Scientist: A tryptophan, one of an adjacent pair on a helix, marks this site on a KH-like RNA-binding domain-containing protein from Arvicolinae. The binder is a 66-residue minibinder with three helices.

The target: MRIDGVDDPNAWWRCPENFDAPLVLFIDWDQEMFVFGQRDLYLRRIEEHTNTFIQLEQWFTASGQTRVTVVGPLRVKQWLKDMFQGMSSENLYLHLLGLSMLRHVQERPLTSADLEDYFRTQS

The starting binder, our first baseline: MPSPRDYEEAPARASEGGALRDAYEEALEEAERLSGGLSPEEAEELFRRIMREVYRRFLRRVLAAV

This is the structural model for those sequences.
Amino acid sequence: MRIDGVDDPNAWWRCPENFDAPLVLFIDWDQEMFVFGQRDLYLRRIEEHTNTFIQLEQWFTASGQTRVTVVGPLRVKQWLKDMFQGMSSENLYLHLLGLSMLRHVQERPLTSADLEDYFRTQS
Amino acid sequence: MPSPRDYEEAPARASEGGALRDAYEEALEEAERLSGGLSPEEAEELFRRIMREVYRRFLRRVLAAV
Repeated sequence: MRIDGVDDPNAWWRCPENFDAPLVLFIDWDQEMFVFGQRDLYLRRIEEHTNTFIQLEQWFTASGQTRVTVVGPLRVKQWLKDMFQGMSSENLYLHLLGLSMLRHVQERPLTSADLEDYFRTQS
Repeated sequence: MPSPRDYEEAPARASEGGALRDAYEEALEEAERLSGGLSPEEAEELFRRIMREVYRRFLRRVLAAV
């Protein structure tokens, strides 16, 4: 790593602990299309907005679900887990929150301030 | 003989056993070796490309071992 591009000790991908405990979840084709777009068009954008590496393995289960593997900072993984769980929730408030979180990461970066605000309100 | 569930669960079990960390270390070393002259954004993109390839190899090996 070089100065100004070489050695950023705070870069998410330079922290080995981000790669120890992947978030793994299974989503239906409809959820995959909704989150990542046609042919996973938005995958890189979401990865870049969340400082994560996201791998999709389509048709991974007998029922045709996609296996989603997320590695990255712990708070971001939990934030994304909450997003997916909210989107699938029968509780209206959790569902709408999950959709709002999805729109956020599809459109703009998830910043440290965003994470701090989110987890401060989870008491 | 291996069941569909065995194929579904093997990558997670391998990750818990440290194989994902091994894949990461391979990708990090290669990215660092090749990142001379790159901006932070370019170095991250290089890492992502390497990690994607390394992860695919990891997955093939895990599934082949089932």

Is the E45I and R48H mutant an improvement over it?

Colleague: No, it's a predicted step backward. Like every structure and outcome here, that comes from comparing computed models of the interface, with nothing measured. On binder helix 3, Ile45 gives up a salt bridge to target Arg44. His48 still hydrogen-bonds to the backbone of target Thr52, but loses arginine's salt bridge and backbone hydrogen bond to target Glu47. The binder also shifts, and either mutation could be responsible.

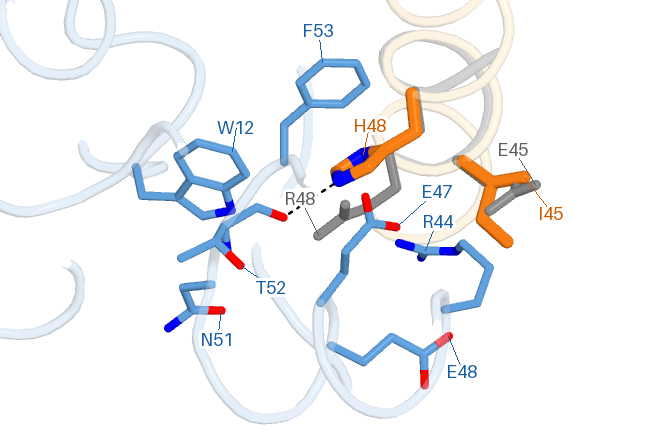
R48H and E45I near target Trp12, Arg44, Glu47 and Thr52, with old side chains gray, new ones orange and target residues blue. Dashes in these pictures mark polar contacts in a single prediction; only those that persist from model to model count as bonds in the text.

Scientist: Do E44F and R48N make the binder stick better?

Colleague: No, predicted binding is far worse. Phe44 still lies against target Trp12 and Trp13, without glutamate's hydrogen bond to Trp12. Asn48 hydrogen-bonds to target Glu47, but the salt bridge and backbone bonds disappear. Asparagine's short reach and lack of charge may explain the drop, though the pair leaves that open.

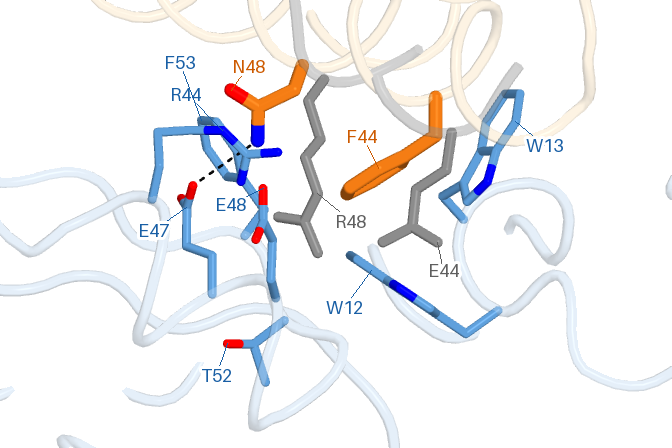
R48N and E44F near target Trp12, Trp13, Arg44 and Glu47.

Scientist: Do Y7K and L28F cost us anything?

Colleague: No cost; modelled binding holds. Position 7, on binder helix 1, has no stable partner with either residue. On helix 2, Phe28 keeps leucine's contact with target Trp13 and also reaches Arg14, to no evident advantage. The baseline stays.

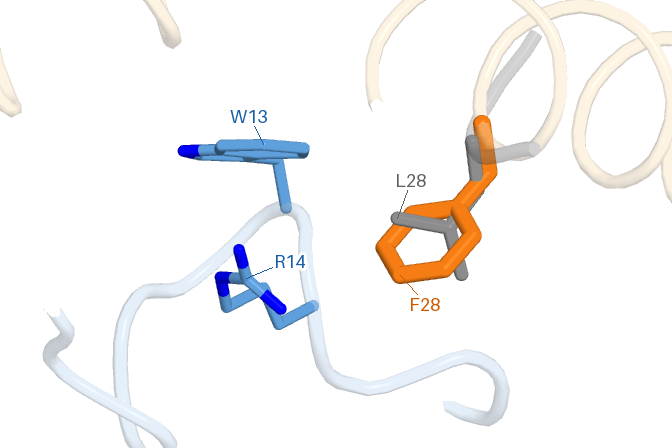
L28F beside target Trp13 and Arg14.

Scientist: Any binding benefit from E32H with G37Y?

Colleague: None, the pair is a predicted liability. Glu32 on binder helix 2 forms a salt bridge with target Arg14, which histidine only grazes. Loop position 37 has no lasting target contact either way, but replacing a flexible glycine could strain the turn, so the cause is unsettled.

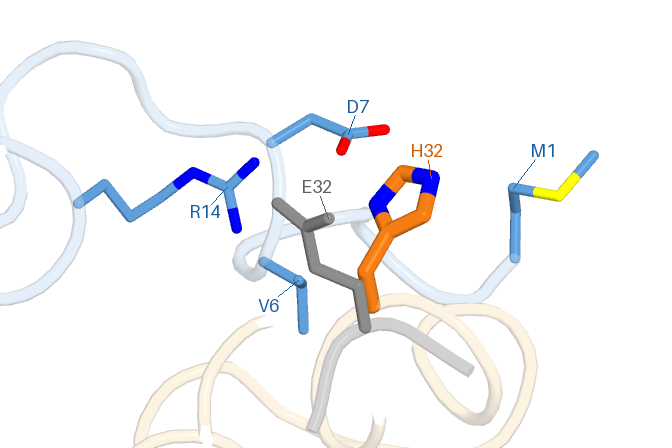
E32H with target Met1, Val6, Asp7 and Arg14.

Scientist: Is the E8R and E44R mutant an improvement?

Colleague: No, it's a large predicted step backward. In the baseline, binder Glu8 rests on target Thr61, while binder Glu44 sits against the tryptophan pair and hydrogen-bonds to Trp12. With both charges reversed, the binder can't be placed reliably, so there are no new contacts to explain the loss.

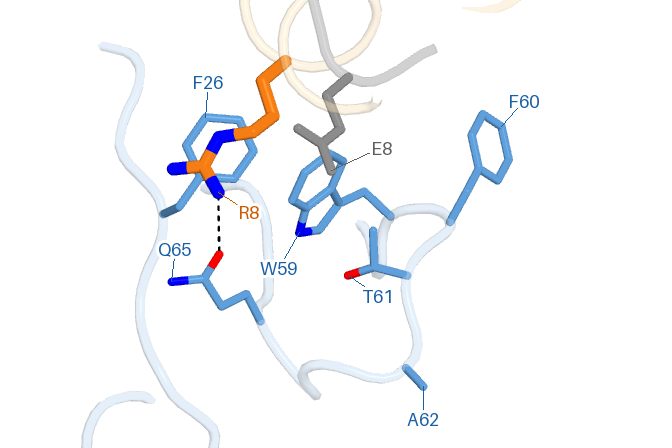
E8R near target Phe26, Phe60, Thr61 and Ala62.

Scientist: Do A12E and A19L tighten binding?

Colleague: No, expected binding stays roughly where it was. Binder Ala12 only brushes target Arg67, and glutamate there finds no regular partner. Position 19 on helix 2 has none before or after. Neither mutation is kept from this mutant.

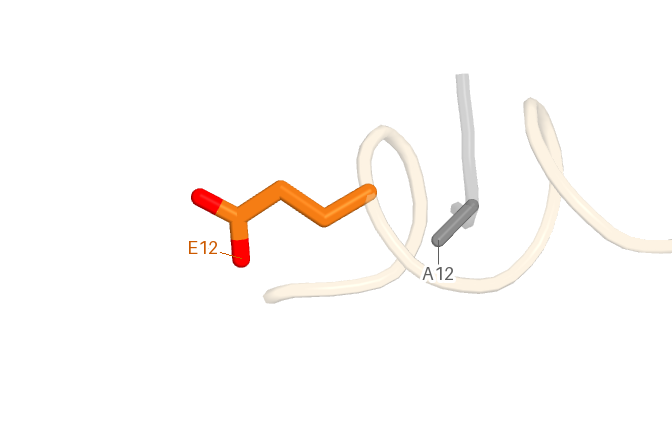
A12E, with the old binder laid onto the new pose and no target residue close enough to draw.

Scientist: Is there a cost to S35A with F47Y?

Colleague: Yes, a large loss of predicted binding. Ser35 is in a binder loop with no settled target contact, whereas Phe47 on helix 3 nestles against target Trp13 and Phe19. An added hydroxyl might suit that nonpolar patch poorly, but the mutant's placement is uncertain and the loop changes too.

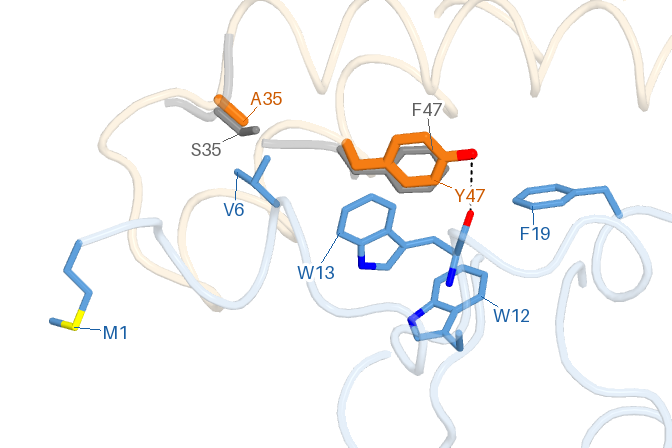
F47Y and S35A with target Trp12, Trp13 and Phe19.

Scientist: Any benefit from A19L with L20M?

Colleague: Yes, a predicted benefit, and this becomes the baseline. On binder helix 2, Leu20 touches only target Pro22, while Met20 reaches Phe19 and Val71 as well. The pose shifts, and binder Pro40 leaves target Gly5. Leu19 still has no partner, so a longer, flexible side chain filling a hydrophobic patch is a plausible reason, though L20M isn't tested alone.

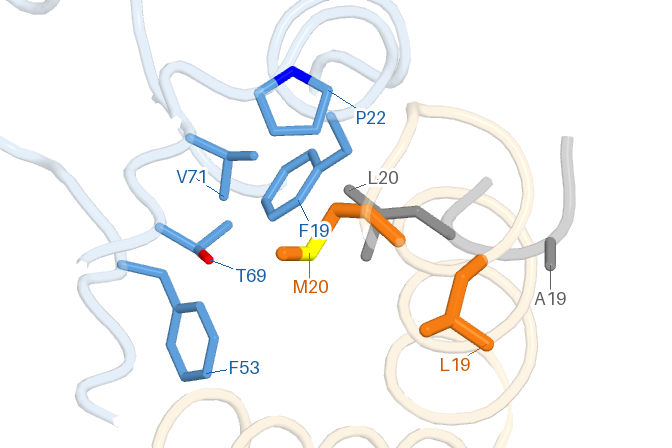
L20M and A19L with target Phe19, Pro22, Phe53 and Val71.

Scientist: Does the R21Y and F47H mutant improve on that baseline?

Colleague: No, it's predicted to be much worse. Binder Arg21 lies against target Pro16 and forms a salt bridge with Asp20, which tyrosine cannot do. Histidine puts a smaller, more polar ring where binder Phe47 meets target Trp13 and Phe19. Either could hurt, and no dependable pose emerges.

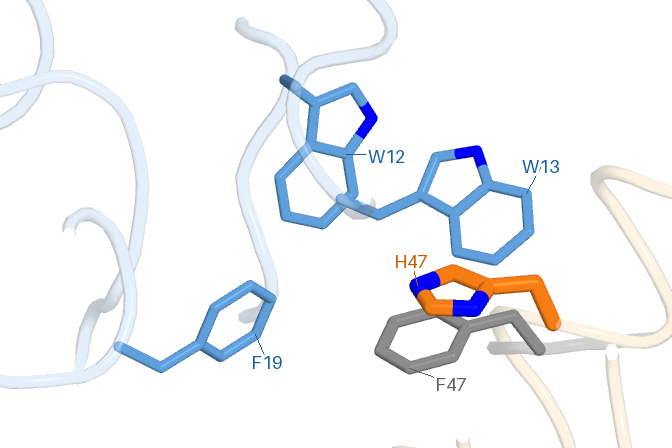
F47H near target Trp12, Trp13 and Phe19, with the mutant laid onto the earlier design's pose.

Scientist: Do A12G and F58R make it stick better?

Colleague: Yes, computed binding improves, and both are carried forward. Neither position, on helix 1 and helix 3 respectively, holds onto the target before or after, so the effect looks indirect. As the binder shifts, its Glu16 meets target Pro22, its Tyr55 hydrogen-bonds to target Arg67, and its Leu63 moves from target Trp59 to Phe60. The contacts don't say which mutation drives this.

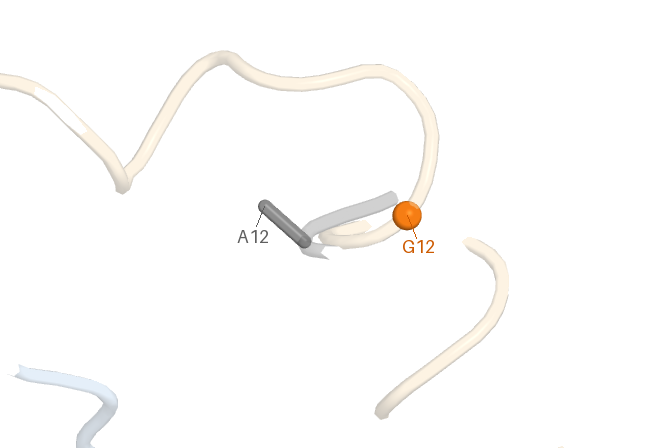
A12G, with the old binder laid onto the new pose and no target residue near enough to show.

Scientist: Does P11I cost us anything?

Colleague: No, it gains predicted binding and joins the baseline. Pro11 on binder helix 1 has no persistent contact at this point, whereas Ile11 lies against target Phe60. In the shifted pose, binder Tyr7 also meets Phe60 and binder Glu8 hydrogen-bonds to the backbone of target Ala62, although binder Glu16 leaves target Pro22 and Arg67. Isoleucine probably helps by covering the aromatic ring, and removing proline may steady the helix.

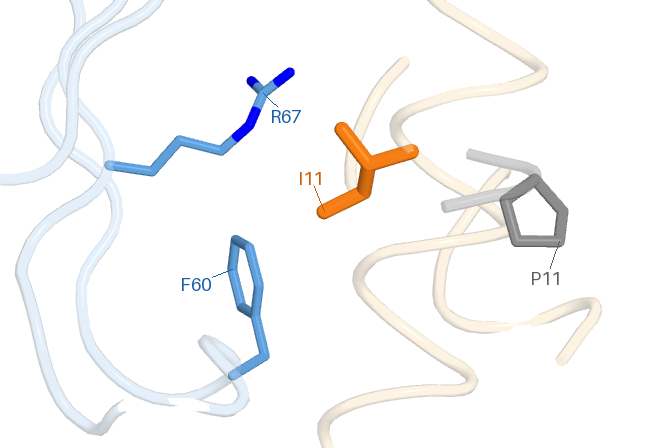
P11I near target Phe60 and Arg67, with the old binder laid onto the new pose.

Scientist: Any benefit from E32D with R48K?

Colleague: None, it's a liability in the model. Both charges survive: Asp32 still pairs with target Arg14, and Lys48 with target Glu47. But lysine loses arginine's contact with target Trp12 and its hydrogen bonds to the Glu47 and Thr52 backbone. That suggests arginine's flat head, rich in hydrogen-bond donors, offers more than charge, although E32D may contribute.

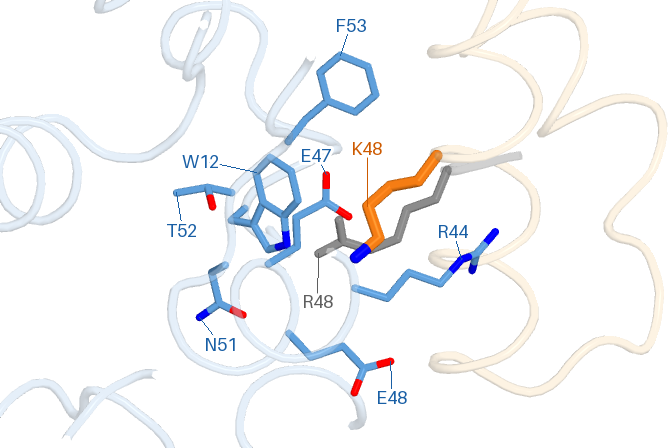
R48K among target Trp12, Glu47, Thr52 and Phe53.

Scientist: Is the I11V and E45R mutant an improvement?

Colleague: No, it's predicted to be on par, so the baseline stands. Val11 touches target Trp59 in place of Phe60. Arg45 loses the salt bridge to target Arg44, but also removes a negative charge near target Glu48, and those effects may offset each other.

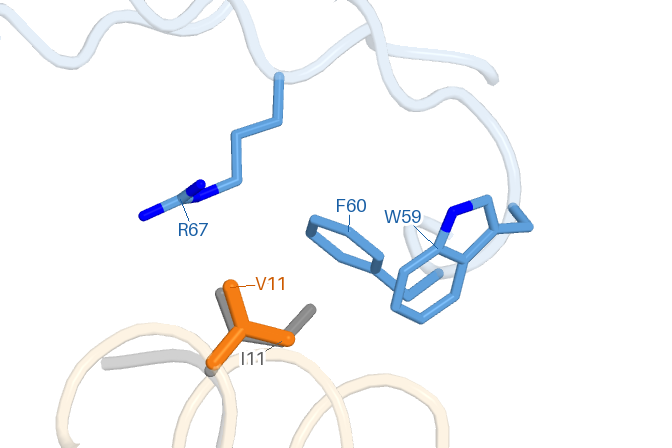
I11V near target Trp59, Phe60 and Arg67.

Scientist: Does P4A make the binder hold on better?

Colleague: No, modelled binding stays about level. Proline and alanine both rest on target Ala62 from the start of binder helix 1, so either small side chain seems sufficient. Pro4 stays.

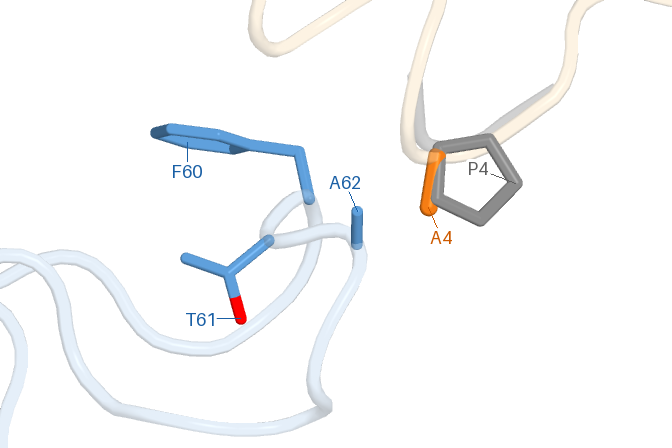
P4A beside target Phe60, Thr61 and Ala62.

Scientist: Do we lose anything with L59Y?

Colleague: No, binding is expected to hold. Tyrosine on binder helix 3 lies against target Glu57 just as leucine does, so the ring appears to fit without adding anything. Binder Glu8 loses its bond to target Ala62 with no evident penalty. Leu59 remains.

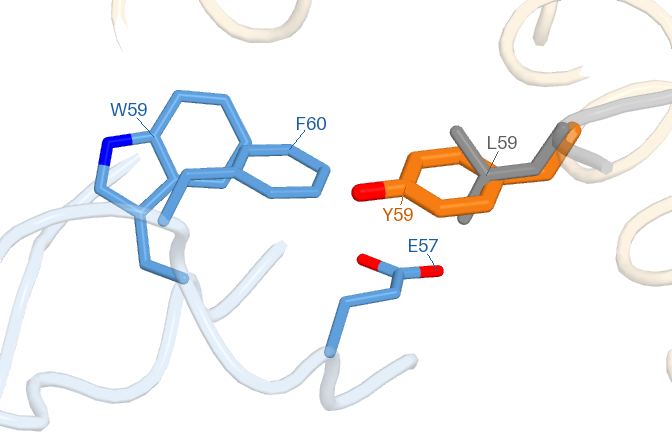
L59Y near target Glu57, Trp59 and Phe60.

Scientist: Any benefit from F47S?

Colleague: None, it's a severe predicted liability. Binder Phe47 presses against target Trp13 and Phe19, while serine hardly reaches Trp13. The binder shifts, taking its Ile11 off target Phe60 and its Met20 off target Pro22, and new helix 1 contacts don't compensate. This mutation stands alone, so the loss belongs to position 47, probably because a small polar residue leaves the aromatic patch unfilled.

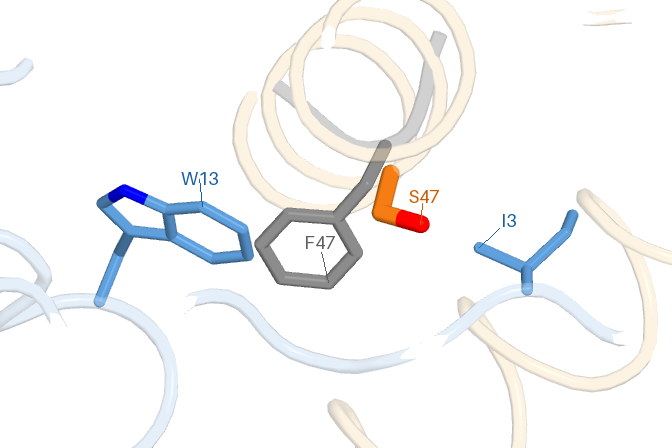
F47S near target Ile3 and Trp13, with the old binder laid onto the new pose.

Scientist: Is E44L an improvement over the baseline?

Colleague: No, the prediction puts it on par, and Glu44 stays. Leucine loses the hydrogen bond to target Trp12, but still covers both tryptophans and adds target Pro9. That bond seems replaceable, which hints that R48N matters more in its pairing with E44F.

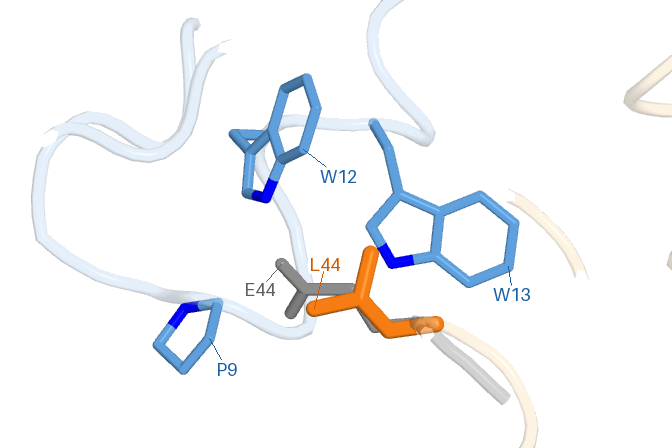
E44L with target Pro9, Trp12 and Trp13.

Scientist: Does E32N make it stick better?

Colleague: No, computed binding is roughly unchanged, and Glu32 stays. Asparagine replaces the salt bridge to target Arg14 with a hydrogen bond, so a neutral polar partner appears to be enough.

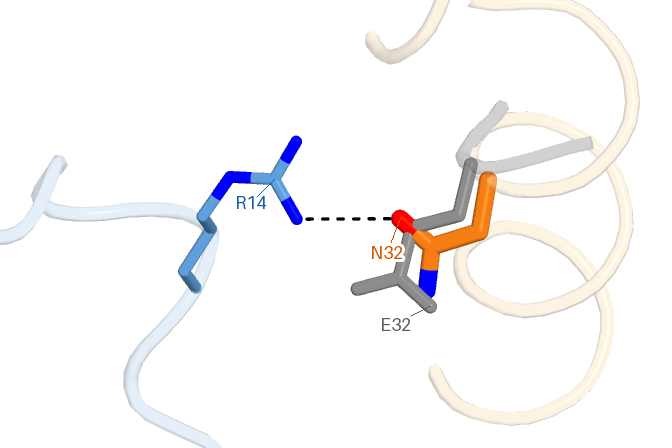
E32N beside target Arg14.

Scientist: Which design comes out best overall?

Colleague: The one carrying P11I, A12G, A19L, L20M and F58R. Its predicted binding is far better than the start's, and its interface is modelled with confidence.

Its sequence: MPSPRDYEEAIGRASEGGLMRDAYEEALEEAERLSGGLSPEEAEELFRRIMREVYRRRLRRVLAAV

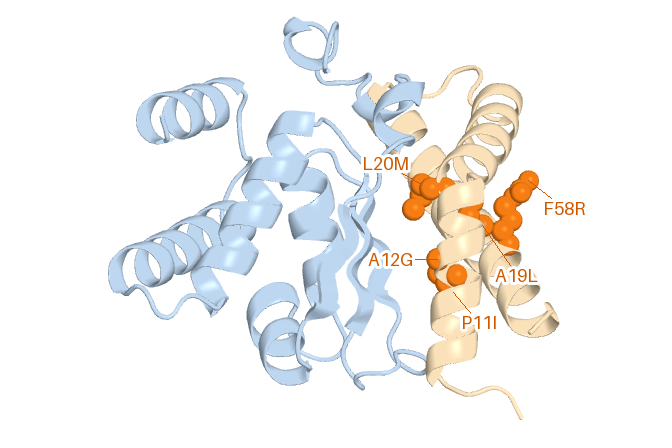
The whole final complex, with the target pale blue, the binder pale orange and side chains that differ from the start as orange spheres.

Scientist: So what does this target want from a binder?

Colleague: The predictions favor nonpolar cover for target Trp13 and Phe19, most clearly from phenylalanine at binder position 47, with binder Tyr24, Leu28 and Met51 sharing that patch. They also favor arginine at binder 48, reaching both the charge of target Glu47 and the nearby backbone. Every mutant replacing it fares worse, though each carries a second mutation. Binder Arg21 and Arg52 form salt bridges with target Asp20 and Glu47, respectively, but neither is tested alone.

The better designs add a branched hydrophobic residue at binder 11, by target Trp59 and Phe60, and methionine at binder 20, over target Pro22, Phe53 and Val71. Binder Gly12 and Arg58 are favored as a pair, for unclear reasons. There is latitude at binder 4 and 59, while 32 accepts asparagine and 44 accepts leucine.

The predictions argue against serine at binder 47 and, less directly, against polar rings there, shorter side chains at 48, and reversing the charges at 8 and 44 together.